Reading an antibody interface with a Streptomyces DUF6221 protein

The starting design is an antibody Fv that sits across a largely helical face of its target, a DUF6221 family protein from Streptomyces. All structures and binding effects described here are predicted by computation, and none is measured.

Target: MDDLVRWLGEQLDEDERIAKAATPGPWHARDDGVVSDDGVHWPVAYTDARLGSADVVHISEHDPTRLFNEITFKCKLHAWALNSLRREAPDQVEMVIRLIAETYRHRPGYREEWRA

Starting design: VH: EVQLQESGPSLVKPSQTLSLTCSVTGDSITSDIWSWIRKFPGNKLEYMGYIAFNGRTLYHPSLKSRISITRDTSKNQYYLQLNSVTTEDTATYYCASDKHPVWGAGTTVTVSS VL: DIVLTQSPATLSVTPGDSVSLSCRASQSIDIWLHWYQQKSHESPRLLIKYASVLLSGIPSRFSGSGSGTDFTLSINSVETEDFGMYFCQQSWQLIPTFGGGTKLEIK

The predicted pose of the binder on its target:
Amino acid sequence: MDDLVRWLGEQLDEDERIAKAATPGPWHARDDGVVSDDGVHWPVAYTDARLGSADVVHISEHDPTRLFNEITFKCKLHAWALNSLRREAPDQVEMVIRLIAETYRHRPGYREEWRA
Amino acid sequence: EVQLQESGPSLVKPSQTLSLTCSVTGDSITSDIWSWIRKFPGNKLEYMGYIAFNGRTLYHPSLKSRISITRDTSKNQYYLQLNSVTTEDTATYYCASDKHPVWGAGTTVTVSS
Amino acid sequence: DIVLTQSPATLSVTPGDSVSLSCRASQSIDIWLHWYQQKSHESPRLLIKYASVLLSGIPSRFSGSGSGTDFTLSINSVETEDFGMYFCQQSWQLIPTFGGGTKLEIK
Repeated sequence: MDDLVRWLGEQLDEDERIAKAATPGPWHARDDGVVSDDGVHWPVAYTDARLGSADVVHISEHDPTRLFNEITFKCKLHAWALNSLRREAPDQVEMVIRLIAETYRHRPGYREEWRA
Repeated sequence: EVQLQESGPSLVKPSQTLSLTCSVTGDSITSDIWSWIRKFPGNKLEYMGYIAFNGRTLYHPSLKSRISITRDTSKNQYYLQLNSVTTEDTATYYCASDKHPVWGAGTTVTVSS
Repeated sequence: DIVLTQSPATLSVTPGDSVSLSCRASQSIDIWLHWYQQKSHESPRLLIKYASVLLSGIPSRFSGSGSGTDFTLSINSVETEDFGMYFCQQSWQLIPTFGGGTKLEIK
């Protein structure tokens, strides 16, 4: 559990660093790419015309603004699980932490024994 | 273990450019977000800006016209340049990492004639 | 620009006392509030992130609470090594701001 909690915190920090380094959101879809709406209209990505507009919509919906919101949610759920449920339902606290960590199962250092 | 060390002049004249170096050991400059923070007399802290692992920078709006943060990945160093300094820029300057947050020891810079 | 107001400016206590330090934000910052300690002759050290998450290696006598605009750092039974400056910092904005600090000193 201590290793899992520490590792999960590292993943949330990594998500925050990735979002800080990216072109600021919000992002918007164009016919052949994704642009930032920060008033400069810098392109974020170009897509292959053969892939169609669905890819640009998908990319634009997964911008740094969305990622910060998801980090906020995960941090709140993690803190709530540690503070509110732990005294009354310790297995439920562990389950919540394991479920959050599964969103990072693709990253180096994830252990399959942590799966909920 | 990650260590950060600031270096540069301790005295700078008004209107000159303040240039500081942060030397990083124990981690690659391309693996983190690297910050400059300063502490004024009276213990007020100001976050000046950062350079990210991909080279993007972001600066405090009040400093945007005169600050530059750069890096040299081959030397594992990043730099602060602050133009047109005044006595109000007298502070202890810290470099800091975002990952496992580690601050350097700080370097005191006095701006006076 | 988000202003963080820390109170009190100075807190004089005897070792063994329990204390609370306040940080108030000028607008909601949700949970994006962090606490630093800076002892004499040392660099700042992060104690608590996201208002309430204690960093590894920080003694359990430290705790944090709050969300939105009002945040508290608590120290249960102050020890002699705890004296120094305490700063809150927000990261709701990409360029963070710091509070003015609270000096914790021996009475």

Numbering runs sequentially along each chain rather than following an antibody scheme. VH covers the end of one target helix and the loop beyond it. VH I33, F53 and K99 rest against target R17, VH D98 forms a salt bridge with target K20, and VH Y50, N54 and R56 hydrogen-bond to the backbone of target K20 or A21.

VL spans that helix and a second one. VL K49 pairs with target D13, while VL Y50 hydrogen-bonds to target D13 and E16 and leans on C75. In CDR-L1, VL W32 lies against target E16, I71 and T72, VL I31 against target C75 and K76, and VL D30 pairs with target K76. Each step modifies the incumbent, the best design up to that point, and is judged against it.

1. VL I31L/Y50F. Predicted affinity falls sharply, and the variant cannot be placed reliably on the target. In CDR-L2, phenylalanine keeps the ring but lacks the hydroxyl that bonds to target D13 and E16, while leucine reshapes the side chain lying against target C75 and K76. Either may matter, and the starting design remains the incumbent.

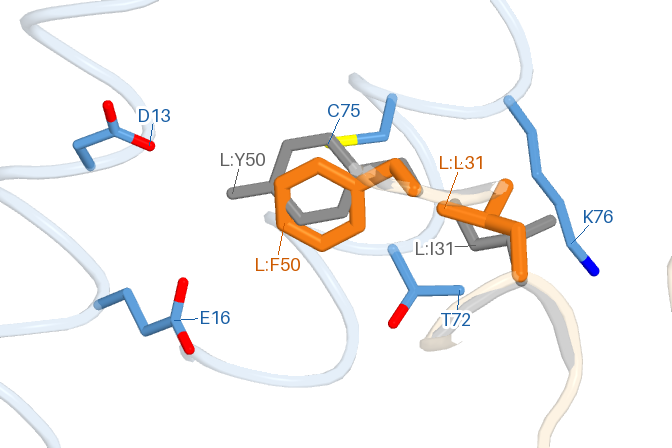
VL I31L/Y50F laid onto the earlier pose near target D13, E16, C75 and K76, with old side chains gray, new ones orange and target residues blue. Only one of the repeated predictions is pictured each time, with dashes for its possible hydrogen bonds; the text follows the consensus of the predictions, so the two can differ.

2. VH D98L with VL S52R. The result is a large fall in predicted affinity, with no dependable pose. Leucine in CDR-H3 cannot keep the salt bridge to target K20, and arginine adds bulk and charge where VL S52 only grazes target A79. The lost charge pair is a plausible cause, though it is not tested alone.

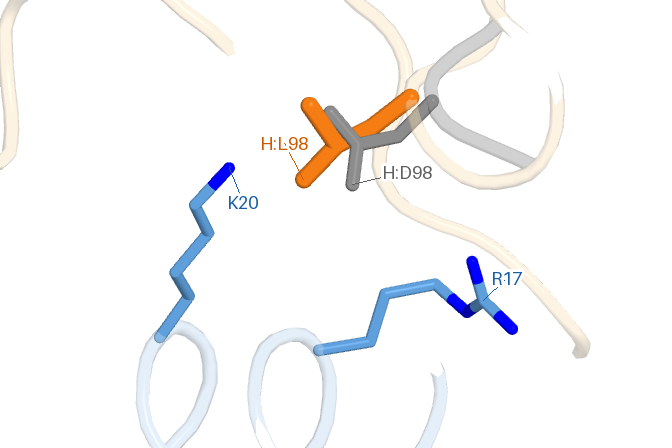
VH D98L laid onto the earlier pose beside target R17 and K20.

3. VH D32Q/N54A/D98S with VL Y50F. Predicted affinity drops steeply, and the binding geometry is unresolved. VH D32 is peripheral, but the other replacements remove groups that bond to the target's A21 backbone, K20, D13 and E16. Stripping polar anchors from both chains probably leaves too little to orient the Fv.

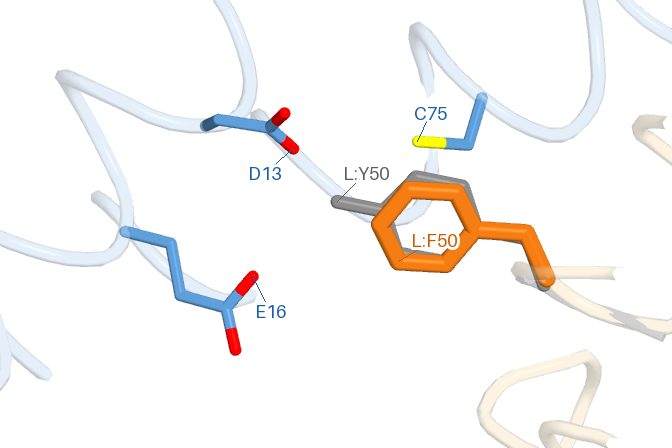
VL Y50F laid onto the earlier pose beside target D13, E16 and C75.

4. VH F53Y with VL W32R. Predicted affinity rises greatly, and this becomes the incumbent. Where tryptophan merely lies against target E16, arginine forms a salt bridge with it. VL R32 also keeps a hydrogen bond to target T72 and reaches F68, bonding to its backbone. A long, positive hydrogen-bond donor appears to suit this spot between the helices. VH Y53 keeps target A21 but gives up R17 and I18. Elsewhere, VH D98 gains a salt bridge to target R17, and VL Y50 loses its bond to target D13. Arginine offers the clearer explanation, but the credit belongs to the pair.

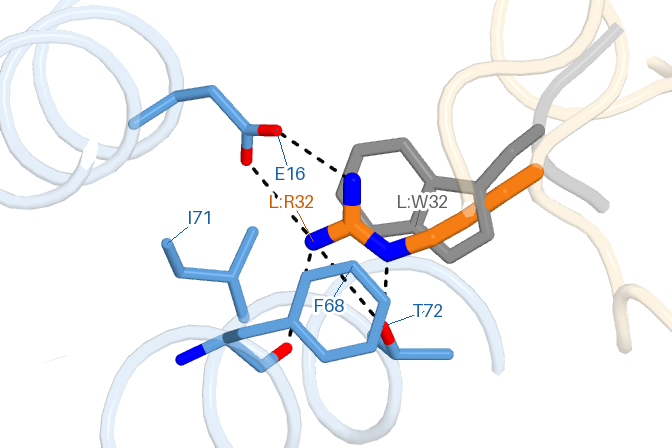
VL W32R among target E16, F68, I71 and T72.

5. VH D32A/Y50H with VL D30P/L94M. A steep fall in predicted affinity follows, and no trustworthy pose emerges. Histidine may be too short to reach the target K20 backbone as VH Y50 does. Proline removes the salt bridge from VL D30 to target K76 and constrains CDR-L1. VL L94, against target P24, and the marginal VH D32 change too, so the cause is unassigned.

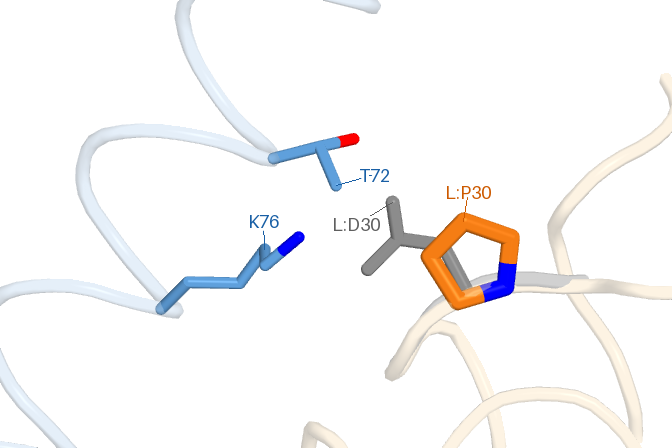
VL D30P laid onto the earlier pose beside target T72 and K76.

6. VH D98N with VL D30V/R32S/Y50G. Predicted affinity falls heavily, and the Fv has no well-defined placement. The replacements remove the charges that pair with target R17, K20, K76 and E16, along with the ring against target C75. Even asparagine, close to aspartate in shape, cannot form a salt bridge.

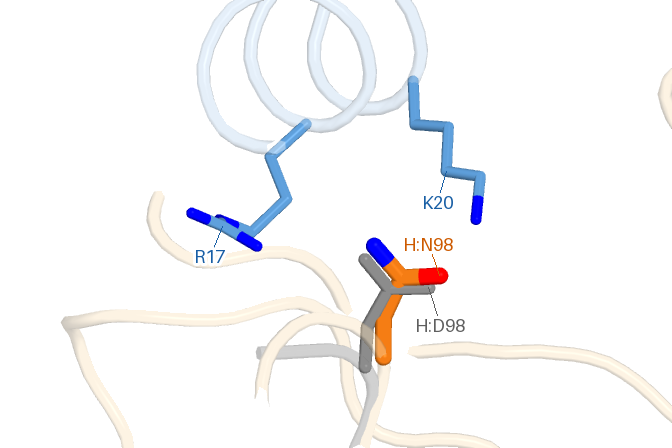
VH D98N laid onto the earlier pose beside target R17 and K20.

7. VL R32Y/K49Y. The Fv adopts a different pose, and predicted affinity falls far below the incumbent's. VL Y32 now lies against target A79 and N83, and the framework residue VL Y49 has no lasting contact. The salt bridges to target E16 and D13 are both gone, suggesting that these acids help fix the Fv's position.

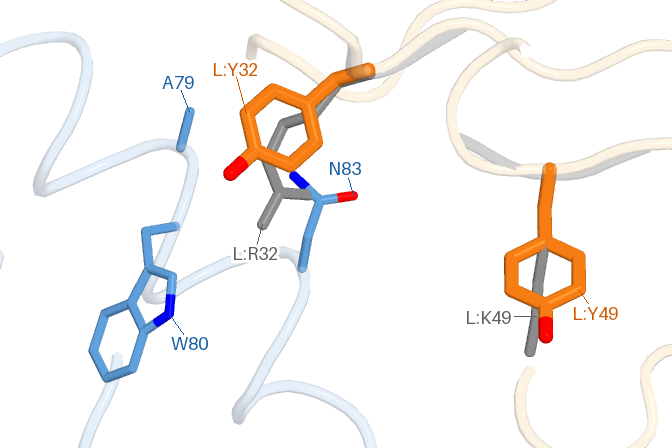
VL R32Y/K49Y near target A79, W80 and N83, with the old binder laid onto the new pose.

8. VL R32S/S52R. Here predicted affinity falls by a wide margin. Serine holds none of the contacts VL R32 makes with target E16, F68 and T72, and neighbouring VL D30 and I31 also lose contacts with the second helix. The new VL R52 only brushes target A79, although VL V53 gains target L82. An arginine evidently needs a partner within reach to be useful.

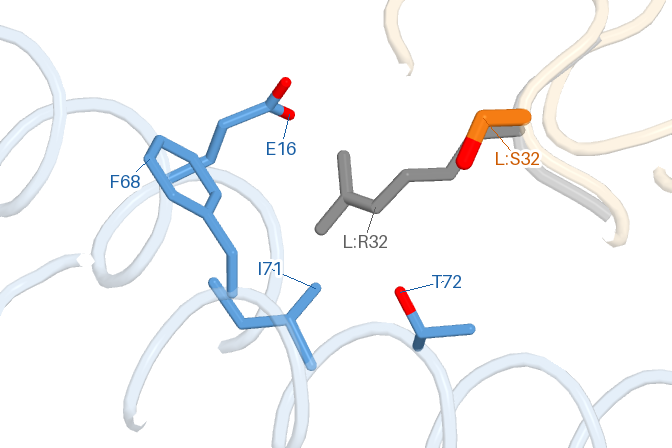
VL R32S beside target E16, F68, I71 and T72.

9. VL R32K/Y50L. Predicted affinity falls markedly, leaving the pose uncertain. Lysine preserves the charge but lacks the broad guanidinium group with which arginine can bond to target E16, F68 and T72. Leucine cannot make the hydrogen bond from VL Y50 to target E16. With both changed, this step does not show whether lysine alone would serve.

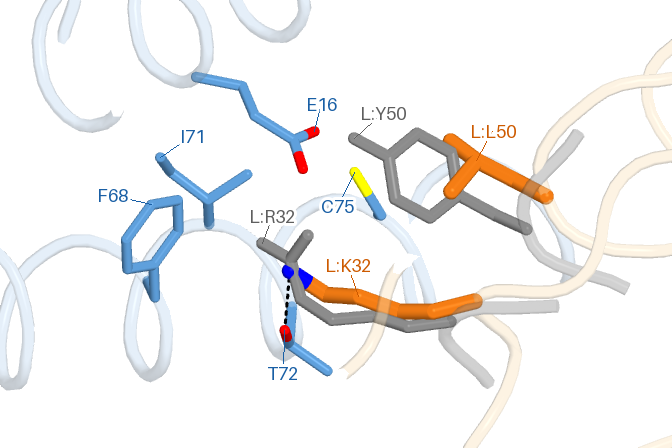
VL R32K/Y50L near target E16, F68, T72 and C75.

10. VH N54S/R56Y with VL D30S/Q93E. Predicted affinity rises, giving a new incumbent with a shifted pose. In CDR-H2, the compact VH S54 keeps the hydrogen bond to the target A21 backbone and also nestles against that residue. VH Y56 trades target A22 and T23 for P24, a natural partner for an aromatic ring. VL S30 gives up the salt bridge to target K76 and instead bonds to the backbone of target C75, while VL E93, like the glutamine before it, has no persistent contact. With the shift, VL I31 moves to target H78 and A79, VL Y50 reaches target G9, and VL R32 loses its bond to target F68 but keeps E16. Closer fit may explain the gain, though no single replacement can claim it.

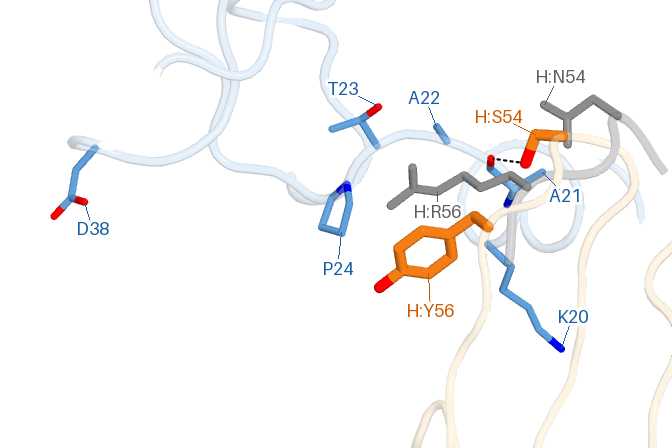
VH N54S/R56Y beside target K20, A21, A22, T23 and P24.

11. VH Y53F/S54N. Restoring these starting residues makes predicted affinity fall sharply. Phenylalanine touches target A21 just as tyrosine does, but asparagine only skims target A21 and T23, without the backbone hydrogen bond. Serine seems to fit the shifted pose better, although a role for the tyrosine hydroxyl is not excluded.

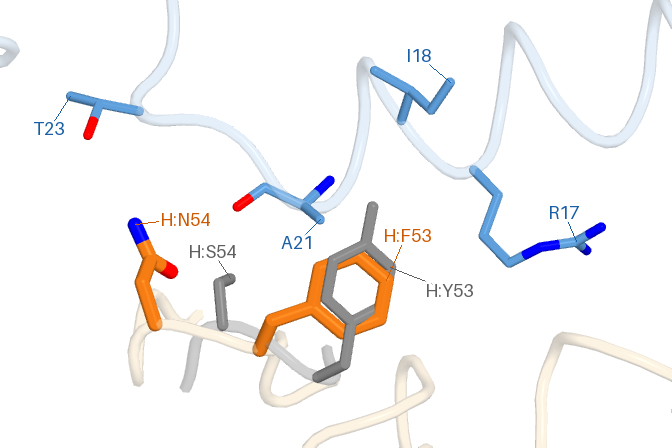
VH Y53F/S54N beside target R17, I18, A21 and T23.

12. VH Y50R with VL I31V. The fall in predicted affinity is large. Arginine loses the hydrogen bond to the target K20 backbone and hardly meets that residue, which is itself positive. The smaller valine touches target C75 and K76 rather than C75, H78 and A79. VL R32 regains a bond to target T72, but VH S54 loosens from target A21 and VH D98 loses target R17, so the disturbance appears to spread.

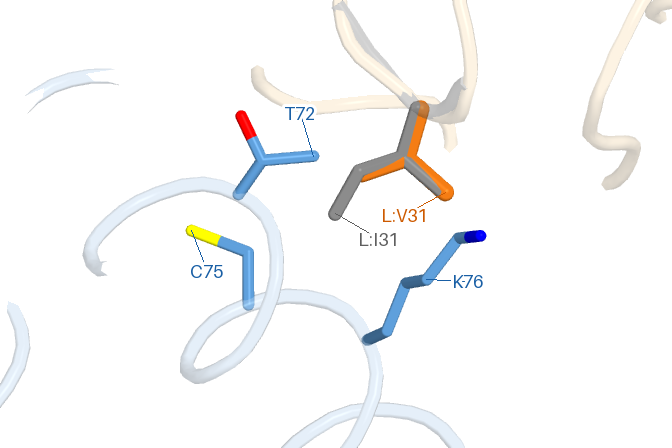
VL I31V near target T72, C75 and K76, with the old binder laid onto the new pose.

13. VH Y50H/S54Y/Y56R with VL R32H. Predicted affinity plunges, and no reliable complex is obtained. Tyrosine may crowd the space VH S54 occupies beside target A21, and the tyrosines against target K20 and P24 are both replaced. Histidine, short and mostly neutral, is an unlikely substitute for VL R32 at target E16.

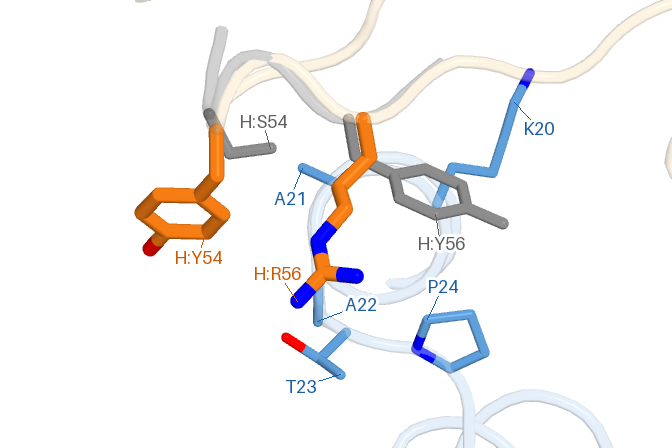
VH S54Y/Y56R laid onto the earlier pose beside target K20 through P24.

14. VH Y56F/D98W. Predicted affinity falls substantially. VH F56 still rests on target P24, and tryptophan spreads over target D13, E16, R17 and K20. However, the salt bridge to target R17 disappears, and VH K99 loses contact with that residue too. Wider coverage apparently does not compensate for placing a nonpolar ring among charges, though the missing hydroxyl at VH 56 may also count.

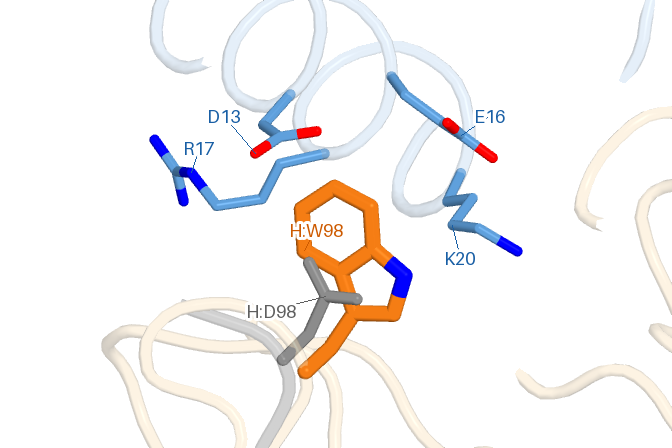
VH D98W beside target D13, E16, R17 and K20.

15. VH Y56P with VL L54Y/S56T/L94F. A large fall in predicted affinity results. Proline loses target P24 and only grazes K20 to A22, while VH S54 loosens from target A21. VL Y54 lacks the backbone hydrogen bond that leucine makes to target R6, and VL T56 stays as peripheral as serine. VL F94 adds target A19 to its contacts with K20 and F68, which seemingly cannot offset the losses at the edges.

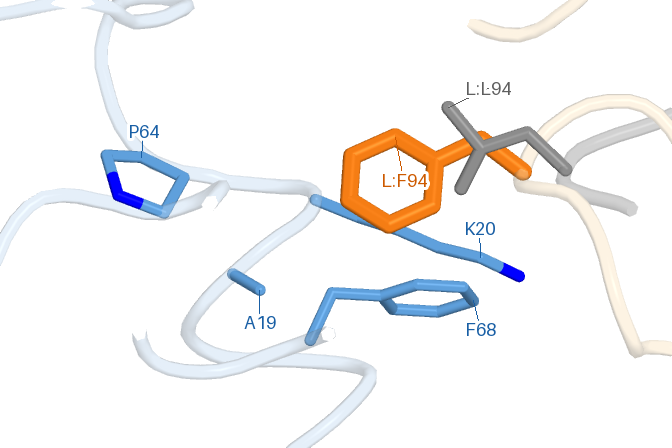
VL L94F beside target A19, K20, P64 and F68.

16. VH Y53D with VL Y50F. Predicted affinity falls steeply, and the pose cannot be established. Aspartate puts a charge where a ring meets the nonpolar target A21. In the incumbent, VL Y50 lies against target G9, L12, D13 and C75 and hydrogen-bonds to D13, a bond phenylalanine cannot make. Either change could be responsible.

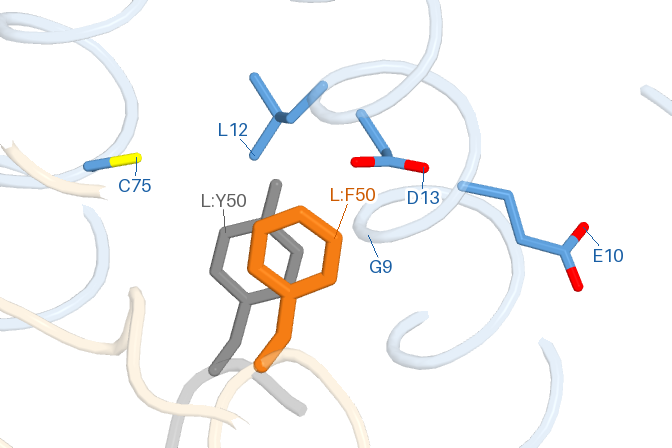
VL Y50F laid onto the earlier pose beside target G9, L12, D13 and C75.

The best design overall comes from step 10 and carries VH F53Y/N54S/R56Y with VL D30S/W32R/Q93E. Its predicted affinity is far above that of the start, and its interface is modelled with confidence.

Final design: VH: EVQLQESGPSLVKPSQTLSLTCSVTGDSITSDIWSWIRKFPGNKLEYMGYIAYSGYTLYHPSLKSRISITRDTSKNQYYLQLNSVTTEDTATYYCASDKHPVWGAGTTVTVSS VL: DIVLTQSPATLSVTPGDSVSLSCRASQSISIRLHWYQQKSHESPRLLIKYASVLLSGIPSRFSGSGSGTDFTLSINSVETEDFGMYFCQQSWELIPTFGGGTKLEIK

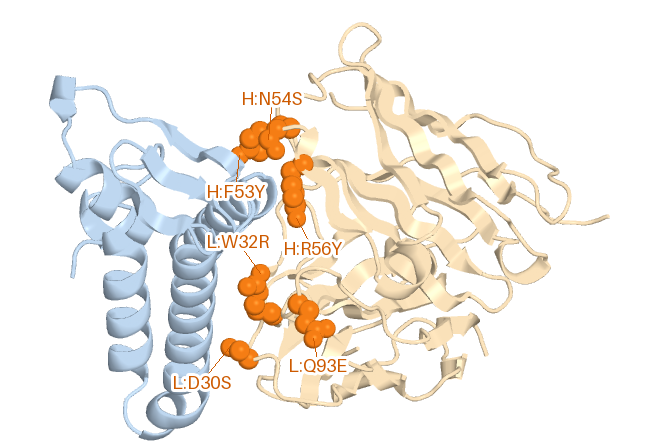
The final complex, with the target pale blue, the binder pale orange and side chains that differ from the start as orange spheres.

The predictions favor a binder that answers the charges along the target's first helix: arginine at VL 32 for target E16, lysine at VL 49 for target D13, and aspartate at VH 98 for target R17. They also favor tyrosines that combine packing with a hydrogen bond, at VL 50 for target D13 and at VH 50 for the target K20 backbone. Around target A21 and P24, the preferred arrangement is a small serine at VH 54 between tyrosines at VH 53 and 56. Along the second helix, it is serine at VL 30 and isoleucine at VL 31 beside target C75, with VL W92 against target T72 and K76.

The predictions argue against neutralizing the central charge pairs, replacing either position 50 tyrosine, or adding bulk just to touch more surface. Not every salt bridge needs saving, since the best design does without the one to target K76. Because every step combines replacements, these preferences are inferences from recurring patterns rather than isolated effects.